# Side-chain swaps in a minibinder against a nuclease-domain protein

The target was the Phage-Barnase-EndoU-ColicinE5/D-RelE like nuclease 2 domain-containing protein.

Target sequence: MDVVKSKNDVSIRLTEERWFHVTEEHSEMAGYYFEVLETVEEPDAIYEGKAGECIAIREIEDGKNIVVVYRELSKEDGFVITAFLTKRKKQFERRRKIWKQ

Starting binder: NIARLKFLLVVGFFRLARQKGLLTKERKKAFKKLHRQKDSLSVEELIEKAKEIIGGNYDEEYEEVIEAAIAESQQ

Backbone model:
């Protein structure tokens, strides 16, 4: 299990079981384990999801973005829900932005 | 099981390098590449490449990483 700090200084867990679930849902993510961790730590932007989850986005190549959806359960604990690649980061700009680099 | 073992080896060697304060930008990039290649490498090849990324004389710690990965992969 790896733990990284969010921009709110919350410890965000990524377990092996959760990672395998992410790659089952989003097979394109199989090679991006470390980039998921980096996206939580060093996002380009964070948006609020409909259920209050955090949506962190980081560009890894021109036109290729990692999206990591995570939840802060408390000031001390959170976890990665899912992650995927997108070319359309603008789809998130209508949401409330909770952090910008 | 072998896919699980390969995953645990890559992240285990990465965590060792972090613990030793050895993670440079270059080594992080090398571990990212190794993670993407892991399923095309044998277990032996994966271990050798992970050791090369670290580049130090840590034979005892390397064996501990390998043993822990094997044990955890069997759960």
């Amino acid at each position: 299990m790896d733990v990284v700090k969010s921009k709110n200084d919350v410890s965000i867990r990524l377990t092996e079981e959760r990672w395998f679930h992410v790659t089952e849902e989003h097979s394109e993510m199989a090679g991006y384990y470390f980039e998921v961790l980096e996206t939580v730590e060093e996002p380009d932007a964070i948006y609020e999801g409909k259920a209050g989850e955090c949506i962190a986005i980081r560009e890894i190549e021109d036109g290729k973005n990692i999206v990591v959806v995570y939840r802060e359960l408390s000031k001390e604990d959170g976890f990665v829900i899912t992650a995927f690649l997108t070319k359309r980061k603008k789809q998130f700009e209508r949401r409330r932005k909770i952090w910008k680099q | 099981n072998i896919a699980r073992l390969k995953f645990l080896l890559v992240v285990g060697f990465f965590r060792l390098a972090r613990q030793k304060g050895l993670l440079t930008k270059e080594r992080k990039k090398a571990f990212k590449k190794l993670h993407r290649q892991k399923d095309s490498l044998s277990v032996e090849e994966l271990i050798e490449k992970a050791k090369e990324i670290i580049g130090g004389n840590y034979d005892e710690e390397y064996e501990e990483v390998i043993e822990a990965a094997i044990a955890e992969s069997q759960q």

All structures and changes in binding described here were computed predictions, untested by measurement.

## Variant 1

Swapping binder lysine 32 to methionine was predicted to diminish binding sharply. From helix 2, the lysine had rested against target Phe34 and Glu35 and formed a salt bridge with Glu38. Methionine offered similar reach without the charge, and the binder could no longer be placed reliably, suggesting that the charge mattered. The starting design remained the current lead.

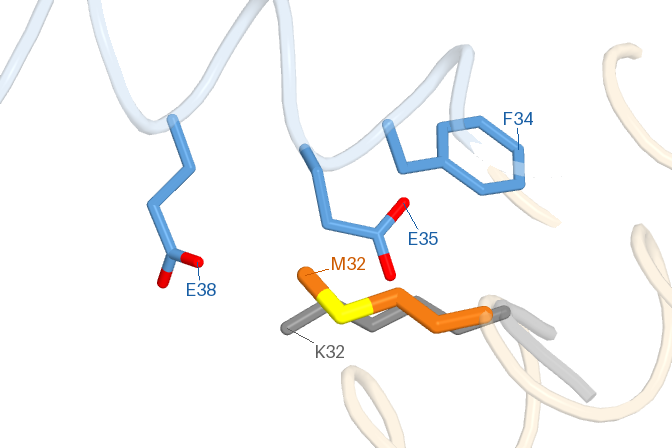
Lysine 32 to methionine, with the old side chain gray, the new one orange, and target Phe34, Glu35 and Glu38 blue. In every panel, a dashed line is a polar contact in that particular model; some don't hold up in repeat predictions, and the text doesn't count them.

## Variant 2

With phenylalanine 14 to histidine and lysine 38 to isoleucine, the binder outperformed the current lead in silico, and both swaps were carried forward. In helix 1, His14 lay against target Phe34 as phenylalanine had. In helix 2, Lys38 had grazed target Ala30, whereas Ile38 made no lasting contact.

Elsewhere, binder Arg4 gained contact with target Phe20 and binder Phe31 with target Phe34, while binder His35 lost its hydrogen bond to the backbone of target Ala30. This comparison could not credit either swap alone.

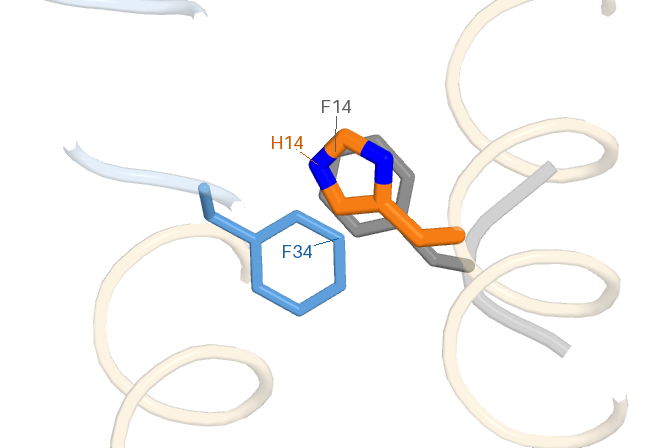
Phenylalanine 14 to histidine, beside target Phe34.

## Variant 3

The swap of histidine 35 to tyrosine made the modelled interaction stronger, giving a new current lead. Both rings reached from helix 2 to target Gly31, Tyr33 and Phe34, but tyrosine added a hydrogen bond to target Trp19. Its hydroxyl plausibly supplied a polar anchor while the ring preserved the packing. The gain came although binder Arg4, Leu8 and Lys32 lost contact with target Phe20, Glu16 and Phe34, respectively.

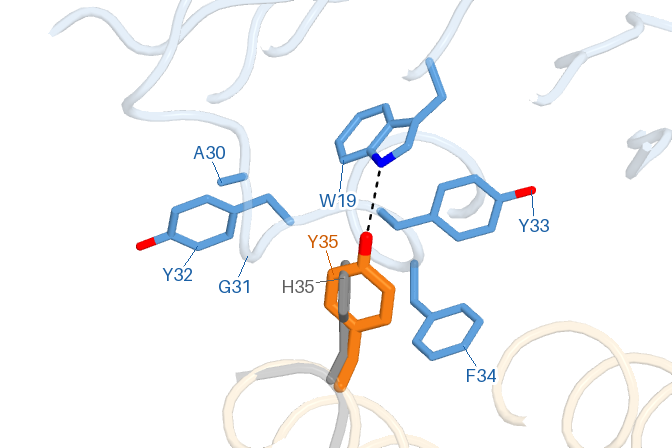
Histidine 35 to tyrosine, among target Trp19, Gly31, Tyr33 and Phe34.

## Variant 4

Combining arginine 4 to tryptophan with arginine 36 to methionine weakened the modelled interaction greatly. Arg4, in helix 1, had formed a salt bridge with target Glu16. Arg36, in helix 2, had formed another with target Glu35 while touching Gly31 and Tyr32. No dependable binding arrangement emerged without them. Removing positive charges opposite acidic residues was a likely cause, though the two effects could not be separated.

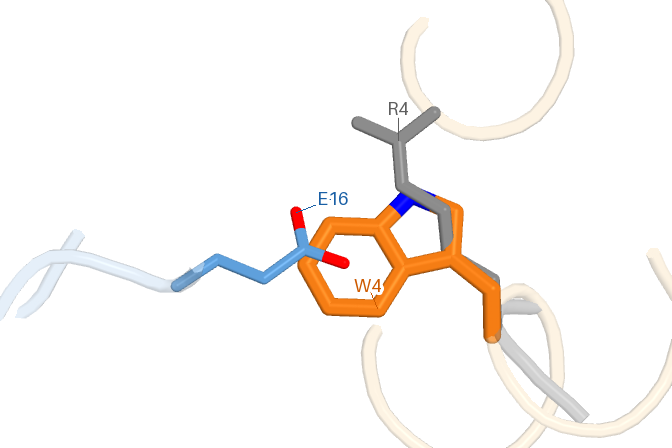
Arginine 4 to tryptophan near target Glu16, with the variant overlaid on the earlier pose.

## Variant 5

Changing tyrosine 35 to valine gave a binder that underperformed the current lead in silico. Valine still touched target Gly31 and Phe34, but lost the contact with Tyr33 and the hydrogen bond to Trp19. A short, purely nonpolar side chain apparently offered too little here, even though binder Leu8 regained contact with target Glu16.

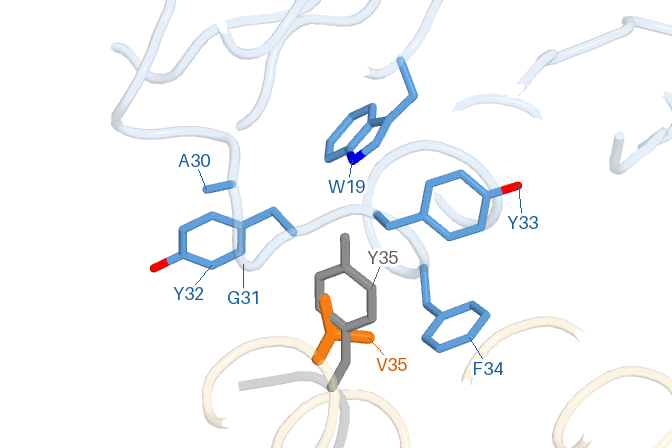
Tyrosine 35 to valine, with target Trp19, Gly31, Tyr33 and Phe34.

## Variant 6

Together, valine 11 to arginine and tyrosine 35 to phenylalanine were predicted to diminish binding severely. Val11, in helix 1, had nestled against target Tyr33 and Phe34; arginine touched Asp2 and Tyr33 instead. Binder Phe35 kept tyrosine's packing and touched target Trp19, but had no hydroxyl to bond with it. The cost could have come from placing a long, charged side chain on an aromatic patch, from losing the hydrogen bond, or from both.

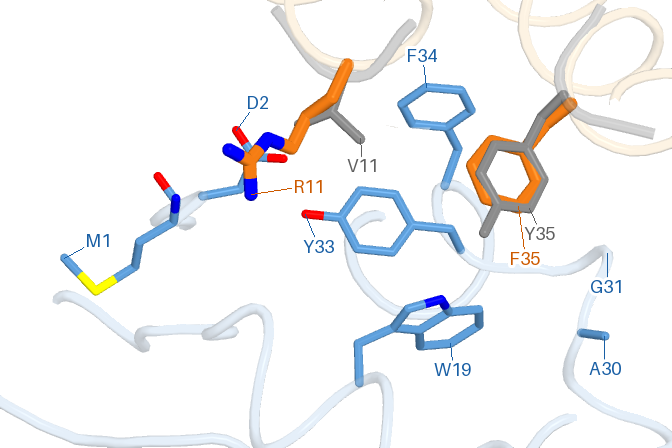
Tyrosine 35 to phenylalanine and valine 11 to arginine, with target Asp2, Trp19, Tyr33 and Phe34.

## Variant 7

After the swap of phenylalanine 31 to isoleucine, the modelled interaction got weaker. Both side chains reached from helix 2 to target Phe34, and binder Tyr35 even gained a hydrogen bond to the backbone of target Ala30. The contacts alone did not explain the decline, but a flat ring may have fitted the target's ring better than a branched side chain did.

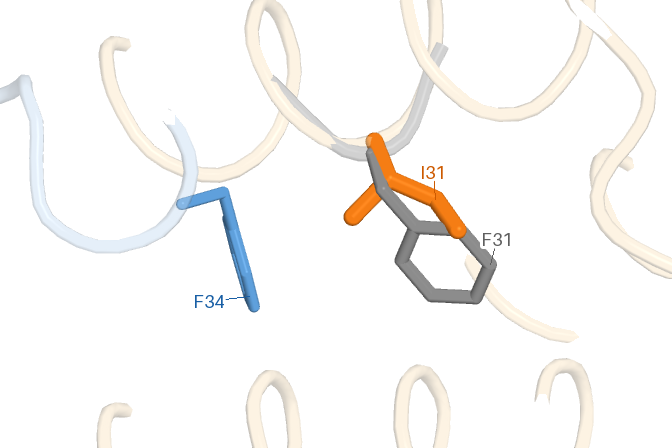
Phenylalanine 31 to isoleucine, next to target Phe34.

## Variant 8

Swapping glutamine 37 to glutamate left predicted binding about the same, and the current lead was retained. Neither residue at this helix 2 position engaged the target consistently, so the added negative charge probably lay too far from the interface to matter.

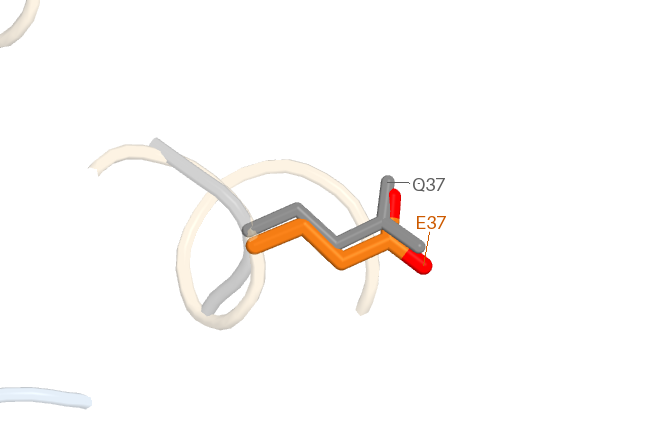
Glutamine 37 to glutamate, with no target residue close enough to draw.

## Variant 9

A binder carrying arginine 18 to leucine and arginine 36 to lysine underperformed badly in silico. Arg18, in helix 1, had only brushed target Val4 and Leu37, whereas Arg36 had touched target Gly31 and Tyr32 and paired with Glu35. The variant's placement was too uncertain to assign new contacts. Lysine kept the charge but lacked arginine's broad hydrogen-bonding tip, a possible cost that could not be separated from that of Leu18.

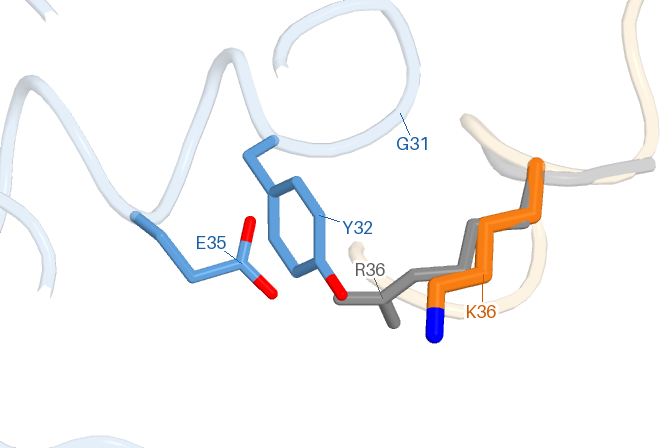
Arginine 36 to lysine near target Gly31, Tyr32 and Glu35, with the variant overlaid on the earlier pose.

## Variant 10

With lysine 49 changed to arginine, the modelled interaction was essentially unchanged. This helix 3 position stayed positive and had no persistent target partner before or after, consistent with a neutral result. The swap was not kept.

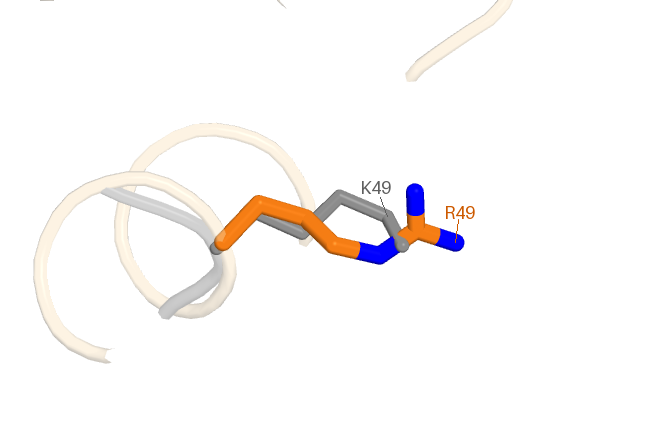
Lysine 49 to arginine, with no target residue within drawing range.

## Variant 11

Pairing arginine 4 to tyrosine with arginine 36 to lysine made the modelled interaction much weaker. Tyr4 lay against target Glu17 and Phe20, giving up the salt bridge to Glu16, and Lys36 held none of arginine's contacts, including the bridge to target Glu35.

The binder also shifted. Its Phe7 left target Glu16 and Tyr33, and its Val10 left target Phe34. Binder Leu8 now touched target Glu16, while binder Arg15 formed a salt bridge with that glutamate and met target Phe34. These gains apparently did not compensate, though neither swap could be blamed alone.

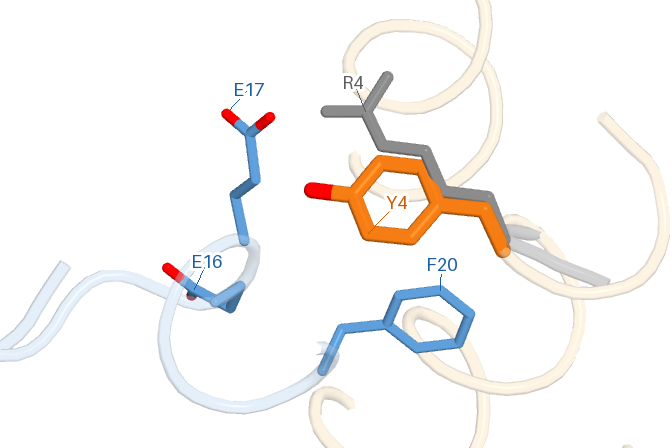
Arginine 4 to tyrosine near target Glu16, Glu17 and Phe20, with the old binder overlaid on the new pose.

## Variant 12

The swap of glutamate 72 to histidine performed on a par with the current lead in silico and was not adopted. Glu72, in helix 4, had sat near the similarly charged target Glu16, while histidine found no stable partner. Removing a repulsion can help, but this one seemed to have cost little.

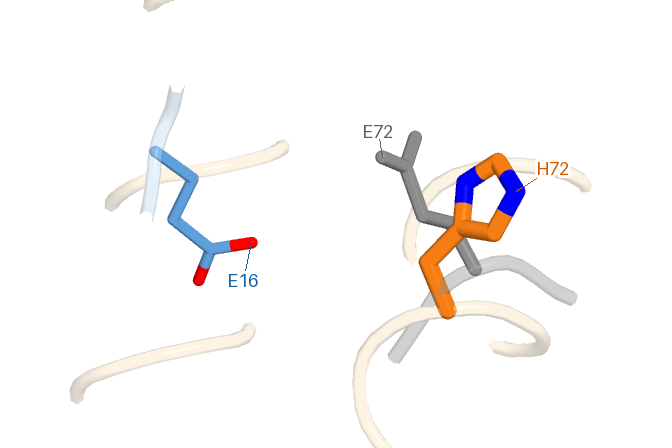
Glutamate 72 to histidine, with target Glu16.

## Variant 13

Changing histidine 14 to arginine was predicted to diminish binding greatly. Arginine kept the contact with target Phe34 and added a salt bridge to target Glu38, against which binder Lys32 also gained packing. These apparently favorable contacts did not explain the result. The site may have suited a compact ring better than a long, flexible side chain.

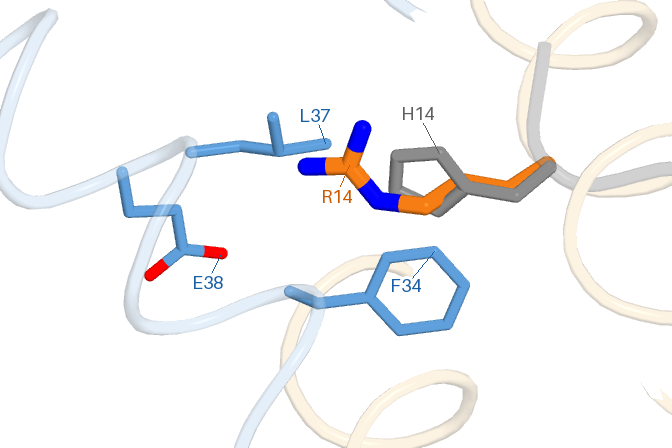
Histidine 14 to arginine, with target Phe34, Leu37 and Glu38.

## Variant 14

The histidine 14 to leucine variant underperformed by a wide margin in silico. Histidine had leaned on target Phe34, but with leucine the binder had no well-defined position on the target. Hydrophobicity alone therefore seemed insufficient here; histidine's flat shape, its polarity or both may have mattered.

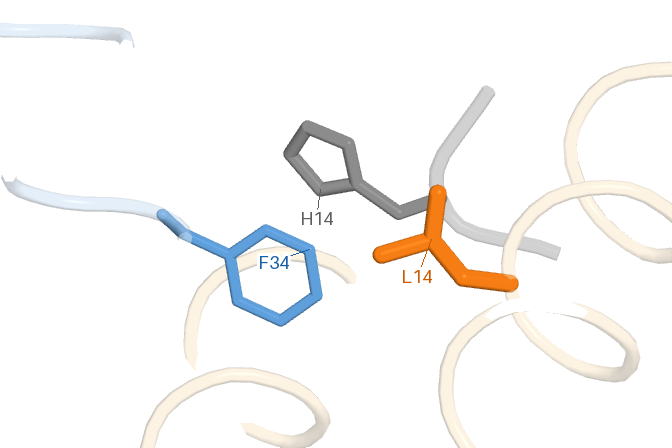
Histidine 14 to leucine, beside target Phe34.

## Variant 15

When histidine 14 to leucine was combined with lysine 32 to tyrosine, the modelled interaction got far weaker. The swaps removed a ring that had met target Phe34 and a lysine that had touched target Glu35 and paired with Glu38. No trustworthy complex resulted. Leu14 had already been damaging alone, so this showed only that Tyr32 did not rescue it.

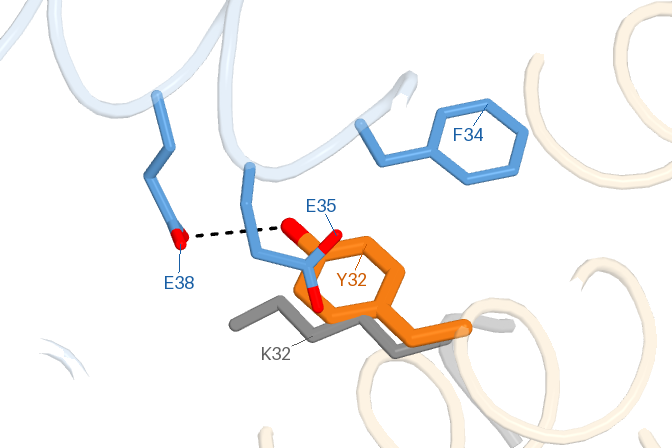
Lysine 32 to tyrosine, with target Phe34, Glu35 and Glu38.

## Variant 16

Swapping arginine 15 to lysine was predicted to diminish binding. From helix 1, arginine had made a hydrogen bond to the backbone of target Met1 and a salt bridge with Asp2, whereas lysine only skimmed both residues. Arginine's longer reach and multiple hydrogen-bond donors probably let it hold two partners at once.

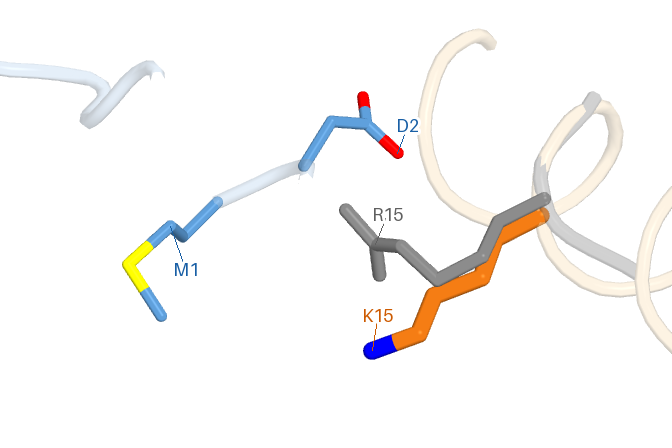
Arginine 15 to lysine, near target Met1 and Asp2.

## Variant 17

With tyrosine 35 changed to serine, predicted binding held roughly level, and the current lead kept its tyrosine. Serine gave up target Trp19 and Tyr33, still touched Gly31 and Phe34, and hydrogen-bonded to the Gly31 backbone. Binder Arg4 traded its packing and salt bridge with target Glu16 for contact with Phe20, while binder Leu8 and Arg15 gained packing with target Glu16 and Met1, respectively. The replacement hydrogen bond may explain why serine was tolerated where valine was not.

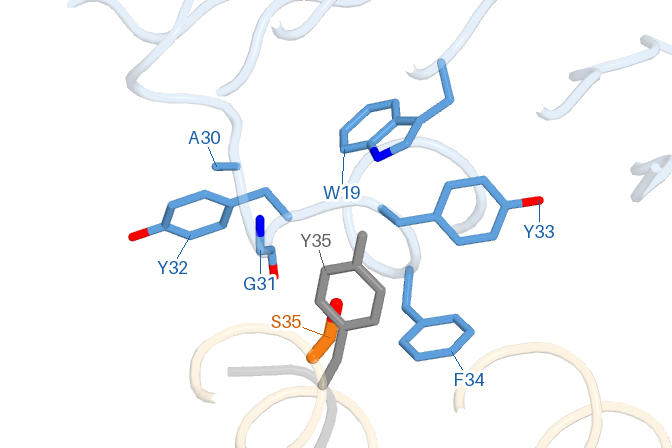
Tyrosine 35 to serine, among target Trp19, Gly31, Tyr33 and Phe34.

## Variant 18

The swap of phenylalanine 31 to histidine left the modelled interaction much weaker. Histidine still met target Phe34, but binder Arg36 lost its packing against target Gly31. Taken with the isoleucine result, this suggested that position 31 favored a side chain that was both aromatic and nonpolar.

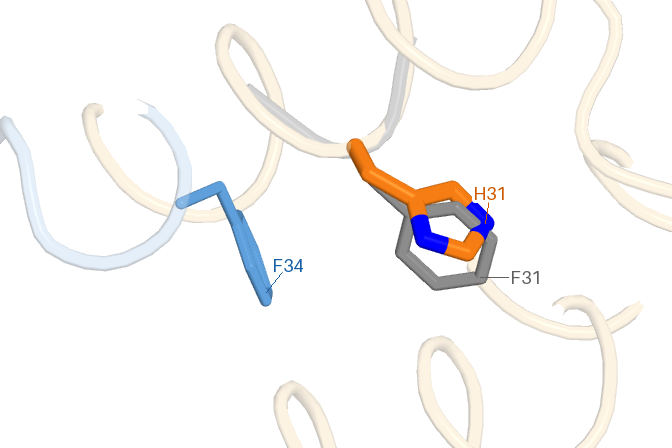
Phenylalanine 31 to histidine, next to target Phe34.

## Variant 19

Changing isoleucine 38 to lysine, the starting residue, was predicted to boost binding, and this variant became the current lead. Neither side chain held a lasting target contact. However, binder Lys32 regained target Phe34, and binder Glu72 no longer sat close to target Glu16. Lysine may have helped indirectly, by suiting an exposed position or complementing the target's acidic residues from a distance. The result also hinted that His14 had driven the gain in variant 2, although position 35 had changed since.

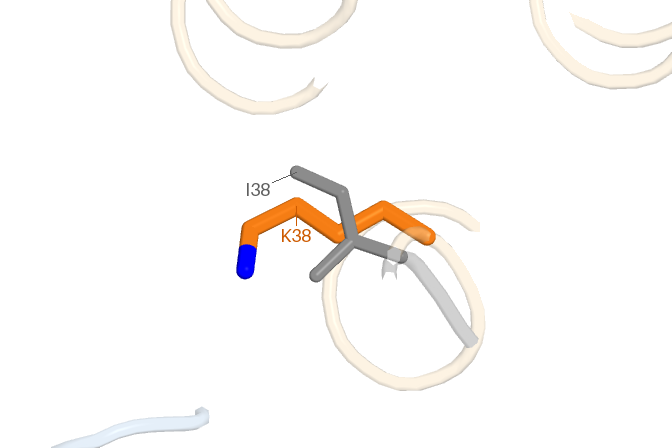
Isoleucine 38 to lysine, with no target residue near enough to draw.

## The best design

Variant 19 was the best overall and far outperformed the start in silico, with a confidently predicted interface. Its only net swaps were phenylalanine 14 to histidine and histidine 35 to tyrosine.

Final binder: NIARLKFLLVVGFHRLARQKGLLTKERKKAFKKLYRQKDSLSVEELIEKAKEIIGGNYDEEYEEVIEAAIAESQQ

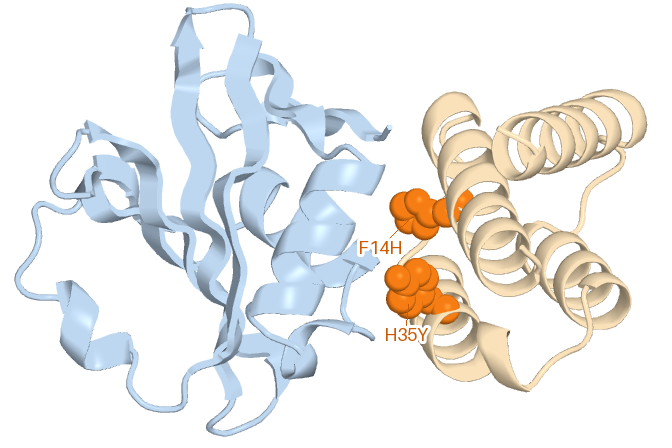
The final complex, with the target pale blue, the binder pale orange and side chains that differ from the start as orange spheres.

## What this target wants from a binder

The predictions favored close packing around target Phe34, supplied by binder Val10, Val11, His14, Phe31 and Tyr35, with binder Phe7 covering target Glu16, Trp19 and Tyr33. Histidine did best at position 14 and phenylalanine at 31. Position 35 favored a hydroxyl-bearing side chain that made a hydrogen bond, with tyrosine and serine faring similarly.

Around this patch, the predictions favored positive side chains facing acidic ones: binder Arg4, Arg15, Lys32 and Arg36 paired with target Glu16, Asp2, Glu38 and Glu35, respectively. Single swaps supported Arg15 and Lys32. Arg4 and Arg36 were changed only in double swaps, and variant 17 tolerated losing the Arg4 bridge. Lysine was preferred to isoleucine at 38, while the swaps at 37, 49 and 72 made little difference.

The predictions argued against methionine at binder position 32, lysine at 15, leucine or arginine at 14, isoleucine or histidine at 31, and valine at 35. Neither preserving a charge nor adding a salt bridge guaranteed that modelled binding would hold up.